# Nanobody side chains at the surface of RimI

How can a binder fit a site where charged and greasy side chains lie close together? Charged groups give up water at a cost unless they find a partner, while nonpolar groups need a matching shape. Here a nanobody meets such a mix on the ribosomal protein S18 acetylase RimI from Microbacterium, mainly through its CDR3 loop. All structures and binding changes come from a prediction model, and none is measured.

Target sequence: MSPVLVRAATPDDSRCIANVHVISWRESHAGHVPDALSDLLDVELAASRWAARLRGETPPDAERLGDAWVALRANRIVGFSSAGPARDADLAGKVSELYALYVIAAHHGTGVGAALLDAALGSGAASLWVLADNPRARAFYGKHGFVPDGVTRRDDRWGGPLHEVRLRREDRPRRGQTSPCR

Starting nanobody: QVQLQESGGGLVQAGGSLRLTCALSERPFGAYLLGWFRQPPGKEREFVASLNIYSGKTHYTDSVKGRFTISRDNAENTLYLQMNSLKTEDTAVYYCAAFRDPESNSVLPPQYWGQGTQVTVSS

Here is the predicted structure of the unmutated complex.
């Protein structure tokens, strides 16, 4: 298996990121998200938005998004991640948020997700939102120290239920740091 | 931040028609989806119709298909809901809304809402 390379995303990556985003988002959420919302993600529109984000352009009604990373195997983008300051009011100024982490299905369970997570967050405290009925994603984040913090959100107004849970991770000790005395 | 204001509600007999209008304060920067929702008496707000402003795709809840049409006038910054063959079950406060693309891992899009306009369908 070719080694994974993770690097900062550039504007030239925008189309490949958009393809991974839309395809992987749909695969992860098929049957769990109403059609009206699944049609929001359009590859052409996502590519345009990613290009603008990566050039540092901020729409008038949008927050500046954080950094993004791409994972490559055999010179192909197979995944990406994005992180920045937490956007929830109760976490603002306190922790980072993982905004996105997507890996194409052929590369699941091969270490790509872990590499993208590490690039985006390092060992730092963070939060994220995930669909409650996404067991693969929840298992992955659980392996990396994320646990539910008791905050959820729900919206049934779209012709079907949407239920998301917030997961949190605390700062992790760096290897070799001394633990407090027991 | 975009501001939305509904108008065109009122009292109408079953079988009649109304056209709701939603004025947006400016072009909906960052918004991908415009929509109409309604809150029937004693019920929660529910989806009625949506329009993707870039693709032109529309979606309708089943109970209004063939009777309601969502449309917009880009030059006037206006969203419409044409409601034909109205039924008493269509009685509700109608809200227009604008939605940005979903956040990354989150599937719940950031949203902006109007104040609502009452539609009452009498038998």
């Amino acid at each position: 298996m070719s080694p994974v390379l993770v690097r900062a995303a550039t504007p030239d990556d925008s189309r490949c990121i958009a393809n991974v985003h839309v395809i992987s988002w749909r695969e992860s959420h098929a049957g769990h998200v109403p059609d009206a919302l699944s049609d929001l993600l359009d590859v052409e529109l996502a590519a345009s938005r990613w290009a603008a984000r990566l050039r540092g352009e901020t729409p008038p009604d949008a927050e500046r998004l954080g950094d993004a990373w791409v994972a490559l195997r055999a010179n192909r983008i197979v995944g990406f991640s994005s992180a920045g300051p937490a956007r929830d009011a109760d976490l603002a100024g306190k922790v980072s948020e993982l905004y996105a982490l997507y890996v194409i299905a052929a590369h699941h369970g091969t270490g790509v997700g872990a590499a993208l997570l590490d690039a985006a967050l390092g060992s730092g405290a963070a939060s994220l939102w995930v669909l409650a009925d996404n067991p693969r994603a929840r298992a992955f984040y659980g392996k990396h120290g994320f646990v539910p913090d008791g905050v959820t959100r729900r919206d049934d107004r779209w012709g079907g239920p949407l239920h998301e849970v917030r997961l949190r991770r605390e700062d992790r000790p760096r290897r070799g740091q001394t633990s407090p005395c027991r | 931040q975009v501001q939305l204001q509904e108008s065109g509600g009122g009292l109408v007999q079953a079988g009649g028609s109304l056209r709701l209008t939603c004025a947006l304060s400016e072009r909906p920067f960052g918004a991908y989806l415009l929509g109409w929702f309604r809150q029937p008496p004693g019920k929660e707000r529910e989806f009625v119709a949506s329009l993707n402003i870039y693709s032109g795709k529309t979606h309708y809840t089943d109970s209004v298909k063939g009777r309601f049409t969502i449309s917009r006038d880009n030059a006037e910054n206006t969203l419409y809901l044409q409601m034909n063959s109205l039924k008493t079950e269509d009685t509700a406060v109608y809200y227009c809304a604008a939605f940005r693309d979903p956040e990354s891992n989150s599937v719940l899009p950031p949203q902006y809402w109007g104040q609502g306009t009452q539609v009452t369908v009498s038998s």

Numbering is sequential along each chain, rather than by an antibody scheme. Every swap is in the nanobody, and each candidate is compared with the working design, the best so far.

1. Val107Arg is expected to reduce affinity and is dropped. This CDR3 valine nestles among the target's Trp25, His29, Val33, Leu162 and Glu164. With arginine, the model cannot place the nanobody reliably, perhaps because a long, charged side chain overfills a largely nonpolar recess.

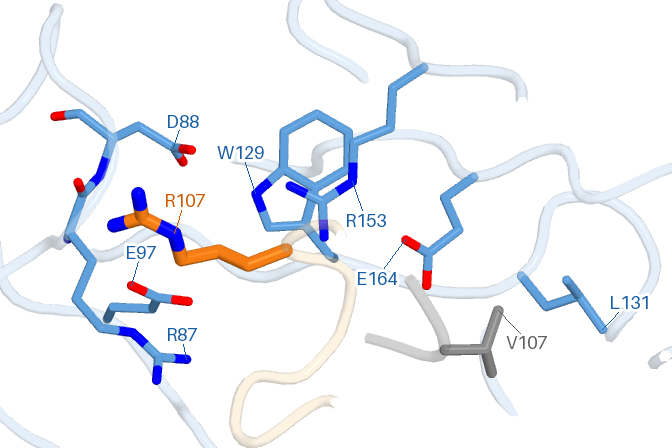
Val107Arg overlaid on the working design's pose near target Trp129, Arg153 and Glu164, with the old side chain gray, the new one orange and target residues blue. Throughout, dashed lines are the polar contacts of just the one model drawn; the text goes by what most predictions agree on, which may be fewer bonds.

2. Ala31Ser/Arg100Lys improves predicted binding and becomes the working design. Position 31, in CDR1, makes no lasting contact either way. In CDR3, Lys100 keeps arginine's hydrogen bond to the target's Asp61 backbone. Nearby, Glu103 gains a salt bridge to target Arg53, and Asn105 engages target Tyr102. The loop may settle better, but neither swap can be credited alone.

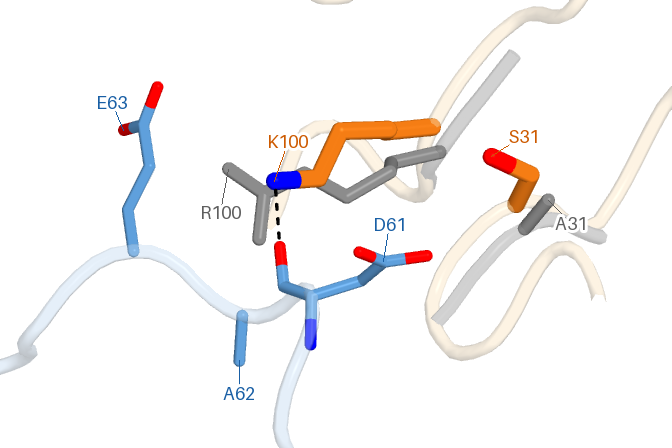
Arg100Lys and Ala31Ser, with target Asp61, Ala62 and Glu63.

3. Glu103Leu/Leu108Arg sharply reduces predicted binding and is discarded. In CDR3, Glu103 forms salt bridges with target Arg49 and Arg53, while Leu108 rests against target Arg153, Asp155, Leu162 and Glu164. The candidate has no dependable pose, and either change could be responsible.

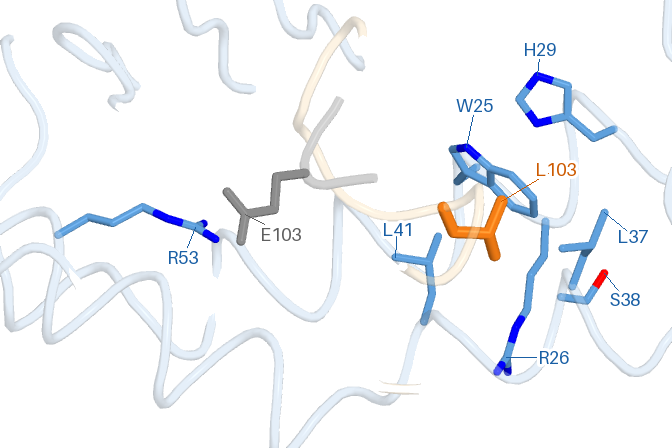
Glu103Leu overlaid on the working design's pose, with target Trp25, Leu41 and Arg53.

4. Asp101Leu/Leu108Arg is less likely to bind, by the model, and is not kept. CDR3 position 101 trades a salt bridge with target Arg49 for nonpolar contact with target Leu41 and Ala46. Arg108 lies beside target Arg153, and Lys100 now approaches target Arg49. Repulsion between these positive charges may contribute.

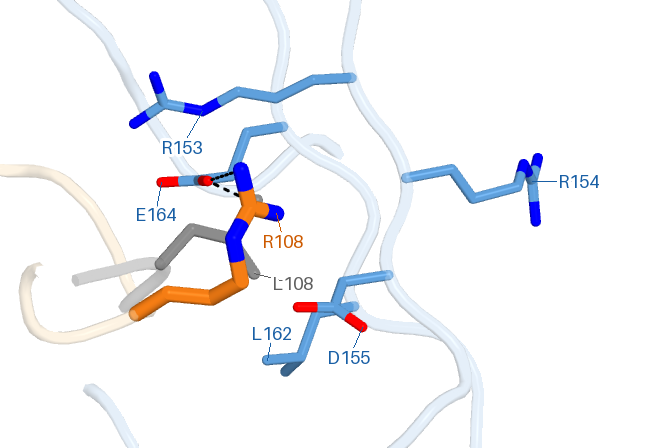
Leu108Arg, with target Arg153, Asp155, Leu162 and Glu164.

5. Leu108Arg alone is expected to reduce affinity greatly and is rejected. Leucine's snug contacts give way to an uncertain pose. Despite the nearby acids, this patch seems to prefer an uncharged side chain beside target Arg153 and Leu162. This swap could account for both preceding losses, so they say little against leucine at 101 or 103.

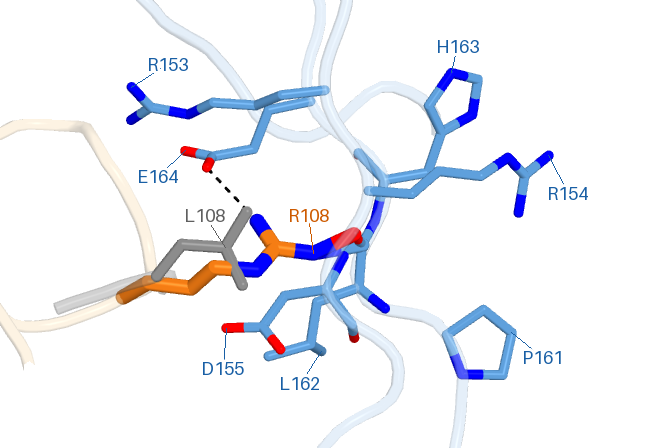
Leu108Arg, with target Arg153, Arg154, Leu162 and Glu164.

6. With Ser104Thr, predicted binding is reduced, and serine stays. This CDR3 residue exchanges contact with target Tyr99 for a backbone hydrogen bond to target Tyr102, while framework Phe47 loses its hold on target Arg157 and Trp158. Threonine's extra methyl may nudge the loop enough to disturb distant contacts.

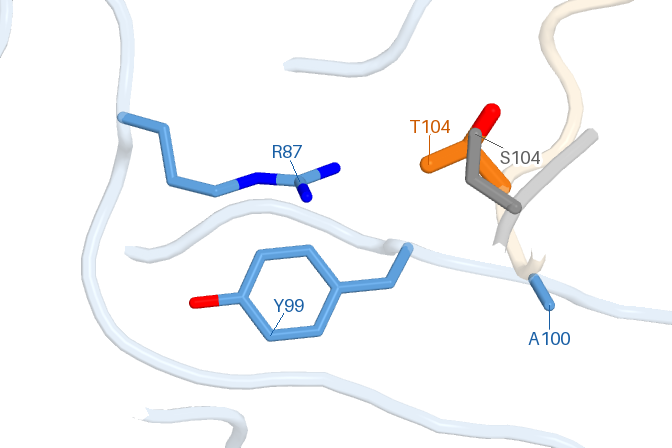
Ser104Thr, with target Arg87, Tyr99 and Ala100.

7. Phe29Leu/Ser104Thr/Ser106Ile is far less likely to bind, by the model, and is set aside. No convincing complex emerges. Phe29 in CDR1 only grazes target Asp61, but Ser106 in CDR3 hydrogen-bonds to target Arg153 and Glu164, which isoleucine's side chain cannot do. That loss may compound the cost of Thr104.

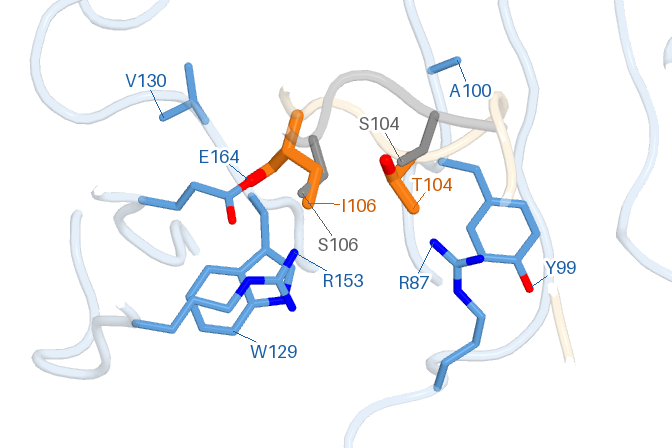
Ser106Ile and Ser104Thr, with target Tyr99, Arg153 and Glu164.

8. For Tyr32Ser/Tyr54Glu/Ser106Leu, predicted binding falls steeply, and the working design stands. Tyr32 in CDR1 brushes target Leu40, and Tyr54 in CDR2 covers target Leu45. The candidate removes both rings and Ser106's hydroxyl, and its placement is too uncertain to show which matters most.

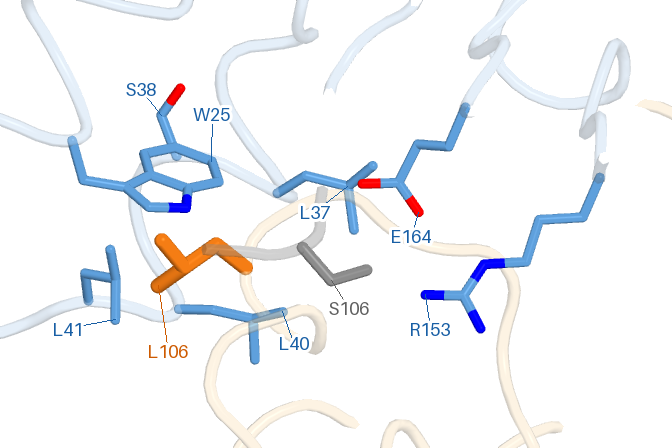
Ser106Leu overlaid on the working design's pose, with target Trp25, Arg153 and Glu164.

9. Leu33Tyr/Ser106Phe/Leu108His is expected to reduce affinity severely and is dropped. Leu33 in CDR1 touches target Ala36, Leu40 and Trp158, while Ser106 and Leu108 both meet target Arg153 and Glu164. Rings may crowd these spots, though the model offers no trustworthy arrangement to confirm it.

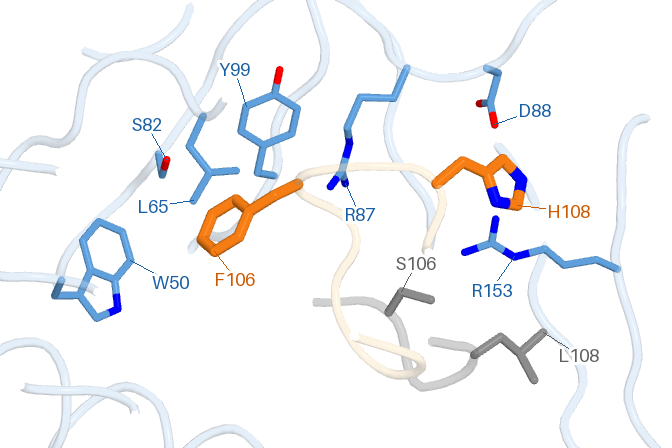
Ser106Phe and Leu108His overlaid on the working design's pose, with target Arg87, Tyr99 and Arg153.

10. Pro28Ile/Asn105Leu/Pro109Leu greatly reduces predicted binding and is not adopted. The nanobody shifts on the target. In CDR3, Leu105 keeps the backbone bond to target Tyr99 but loses asparagine's hydrogen bonds to target Tyr102 and the Leu101 backbone. Position 109 leaves target Leu37 and Leu40, and Ile28 in CDR1 only skims target Asp61. Lost polar anchoring and lost proline stiffness are both plausible causes.

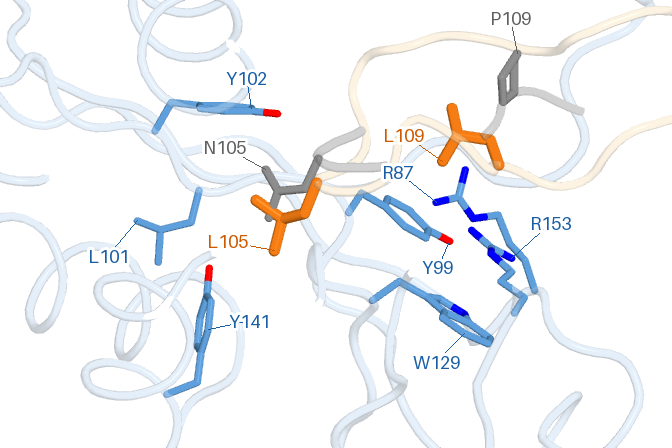
Asn105Leu and Pro109Leu, with target Tyr99, Leu101, Tyr102 and Arg153.

11. Phe99Met/Pro102Ile/Ser106Gly is much less likely to bind, by the model, and is discarded. Phe99 leans on target Trp158, and Pro102 lightly touches target Leu40 and Arg87. The new pose is unresolved. Losing a ring contact and a hydroxyl while making CDR3 more flexible could explain this.

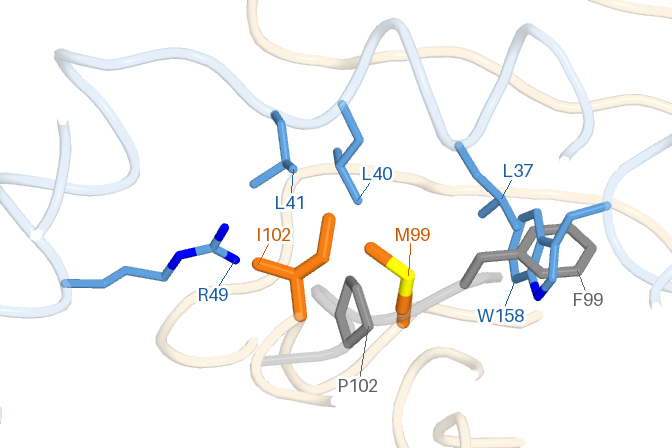
Pro102Ile and Phe99Met, with target Leu40, Arg49 and Trp158.

12. Pro28Ser/Leu108Ile lowers predicted binding, so neither swap is kept. Position 28 stays clear of the target, and Ile108 keeps leucine's neighbors. Elsewhere, His59 loses its hydrogen bond to target Asp39 and Asn105 lets go of target Tyr102, although other contacts form. The local contacts do not explain the decline.

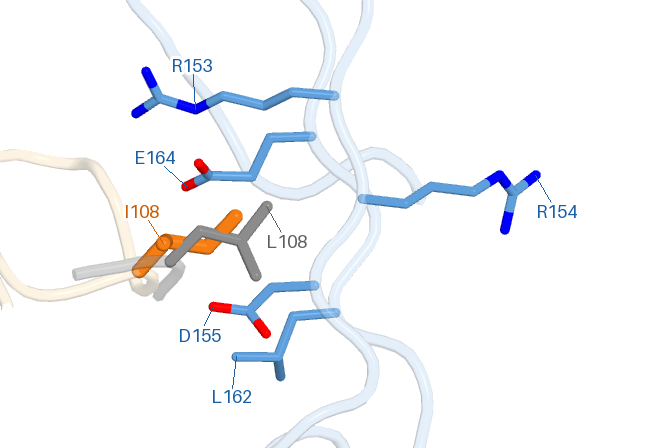
Leu108Ile, with target Arg153, Asp155, Leu162 and Glu164.

13. Leu33Gly leaves predicted binding about the same, and the working design keeps leucine. Glycine gives up target Ala36 and Trp158 and scarcely reaches target Leu40, while Phe47 picks up target Ala36. Neighbors may compensate, so a side chain can touch the target yet be dispensable.

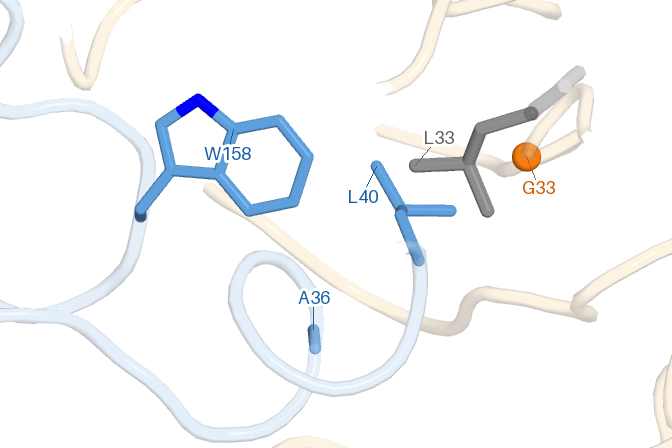
Leu33Gly, with target Ala36, Leu40 and Trp158.

14. With Tyr32Asn/Ser104Asp/Asn105Ile, predicted binding drops sharply, and the candidate is rejected. It has no settled pose. It puts a charge where Ser104 meets target Tyr99, removes Asn105's hydrogen-bonding amide and gives up Tyr32's slight contact with target Leu40. Their separate costs are unknown.

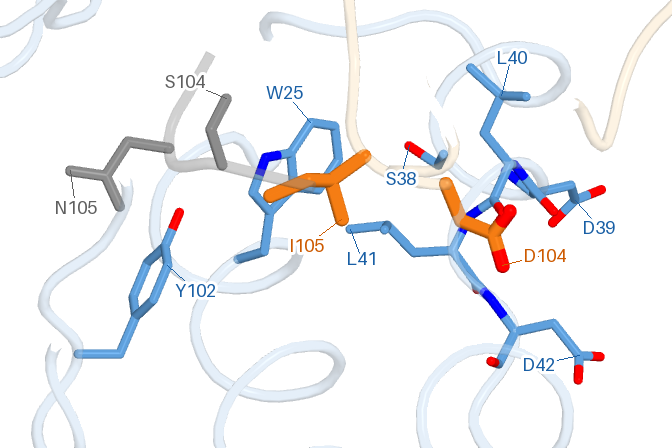
Asn105Ile and Ser104Asp overlaid on the working design's pose, with target Trp25, Leu40 and Tyr102.

15. Leu33Gly/Glu103Leu/Pro110Ile is expected to enhance affinity and becomes the working design. Position 103 gives up its salt bridges and lies against target His21, Ala46, Arg49 and Leu65. An arginine's hydrocarbon stem can be a good partner for leucine. Gly33 was neutral alone, and Ile110 in CDR3 makes no steady contact, so Leu103 is the likeliest contributor, though it is never tested singly.

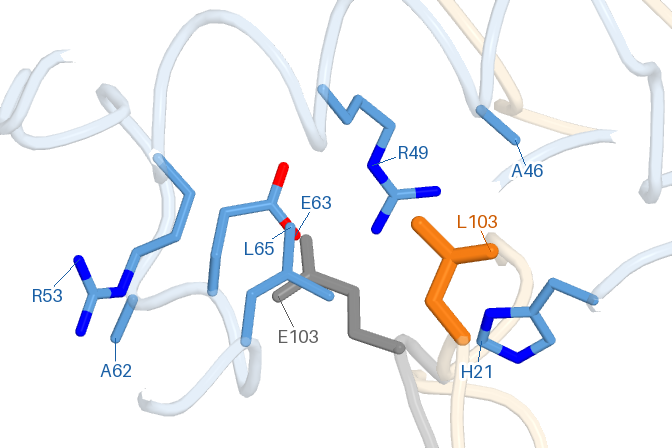
Glu103Leu, with target His21, Ala46, Arg49 and Leu65.

16. Asp101Leu greatly improves predicted binding and is carried forward. In the working design, Asp101 has no salt bridge to target Arg49 and touches only target Leu41. Leucine reaches target Trp25, Leu37, Leu40 and Leu41, its backbone hydrogen-bonds to target Arg49, and Leu103 gains target Trp50. Replacing an unpaired charge in a greasy hollow probably explains the gain. Unlike candidate 4, this one retains Leu108 and has leucine at 103.

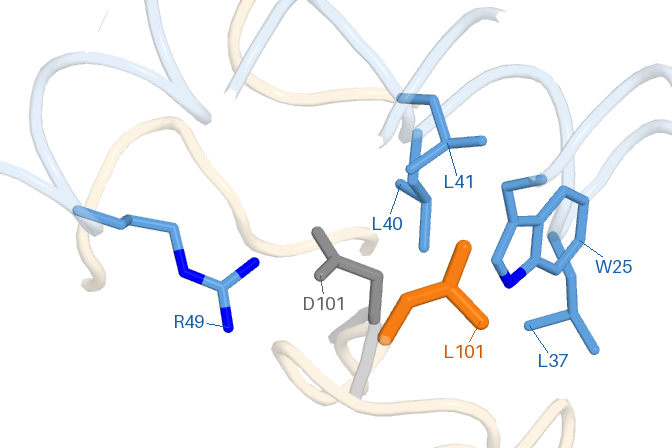
Asp101Leu, with target Trp25, Leu37, Leu40, Leu41 and Arg49.

Candidate 16 is the best overall, with a confidently modelled interface and far better predicted binding than the start. It carries Ala31Ser/Leu33Gly/Arg100Lys/Asp101Leu/Glu103Leu/Pro110Ile.

Final nanobody: QVQLQESGGGLVQAGGSLRLTCALSERPFGSYGLGWFRQPPGKEREFVASLNIYSGKTHYTDSVKGRFTISRDNAENTLYLQMNSLKTEDTAVYYCAAFKLPLSNSVLPIQYWGQGTQVTVSS

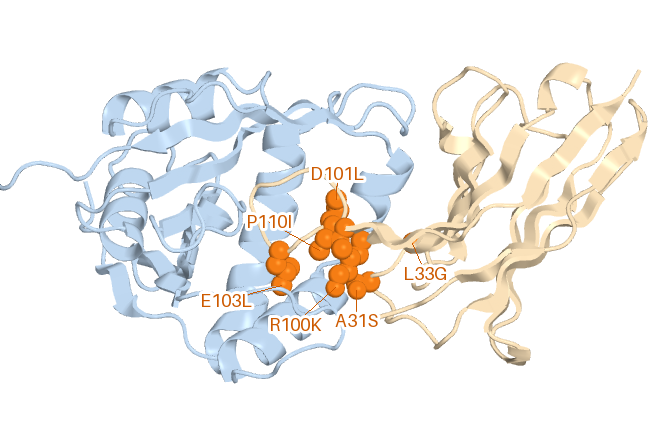
The final complex, with the target pale blue, the nanobody pale orange and side chains that differ from the start as orange spheres.

The predictions favor a CDR3 that is nonpolar against the target's helices and polar where it meets the strands. Leu101 fills the hollow at target Trp25, Leu37, Leu40 and Leu41, and Leu103 lies by target His21, Arg49 and Trp50. Val107 and Leu108 supply compact, uncharged surfaces near target Leu162. Between these pairs, the model favors small polar residues: Ser104 at target Tyr99, Asn105 bonding to the target's Leu101 backbone and Tyr141, and Ser106 bonding to target Arg153 and Glu164. The evidence at 105 and 106 comes only from combined swaps. Around this core, Phe37, Phe47 and Phe99 contact target Trp158, while Lys57 and Lys100 pair with target Asp39 and Asp61, respectively.

The predictions argue against arginine at 107 or 108, threonine at 104, and combinations that strip the polar groups from 105 or 106. They also caution against keeping an acid at 101 or 103 merely because a target arginine is near.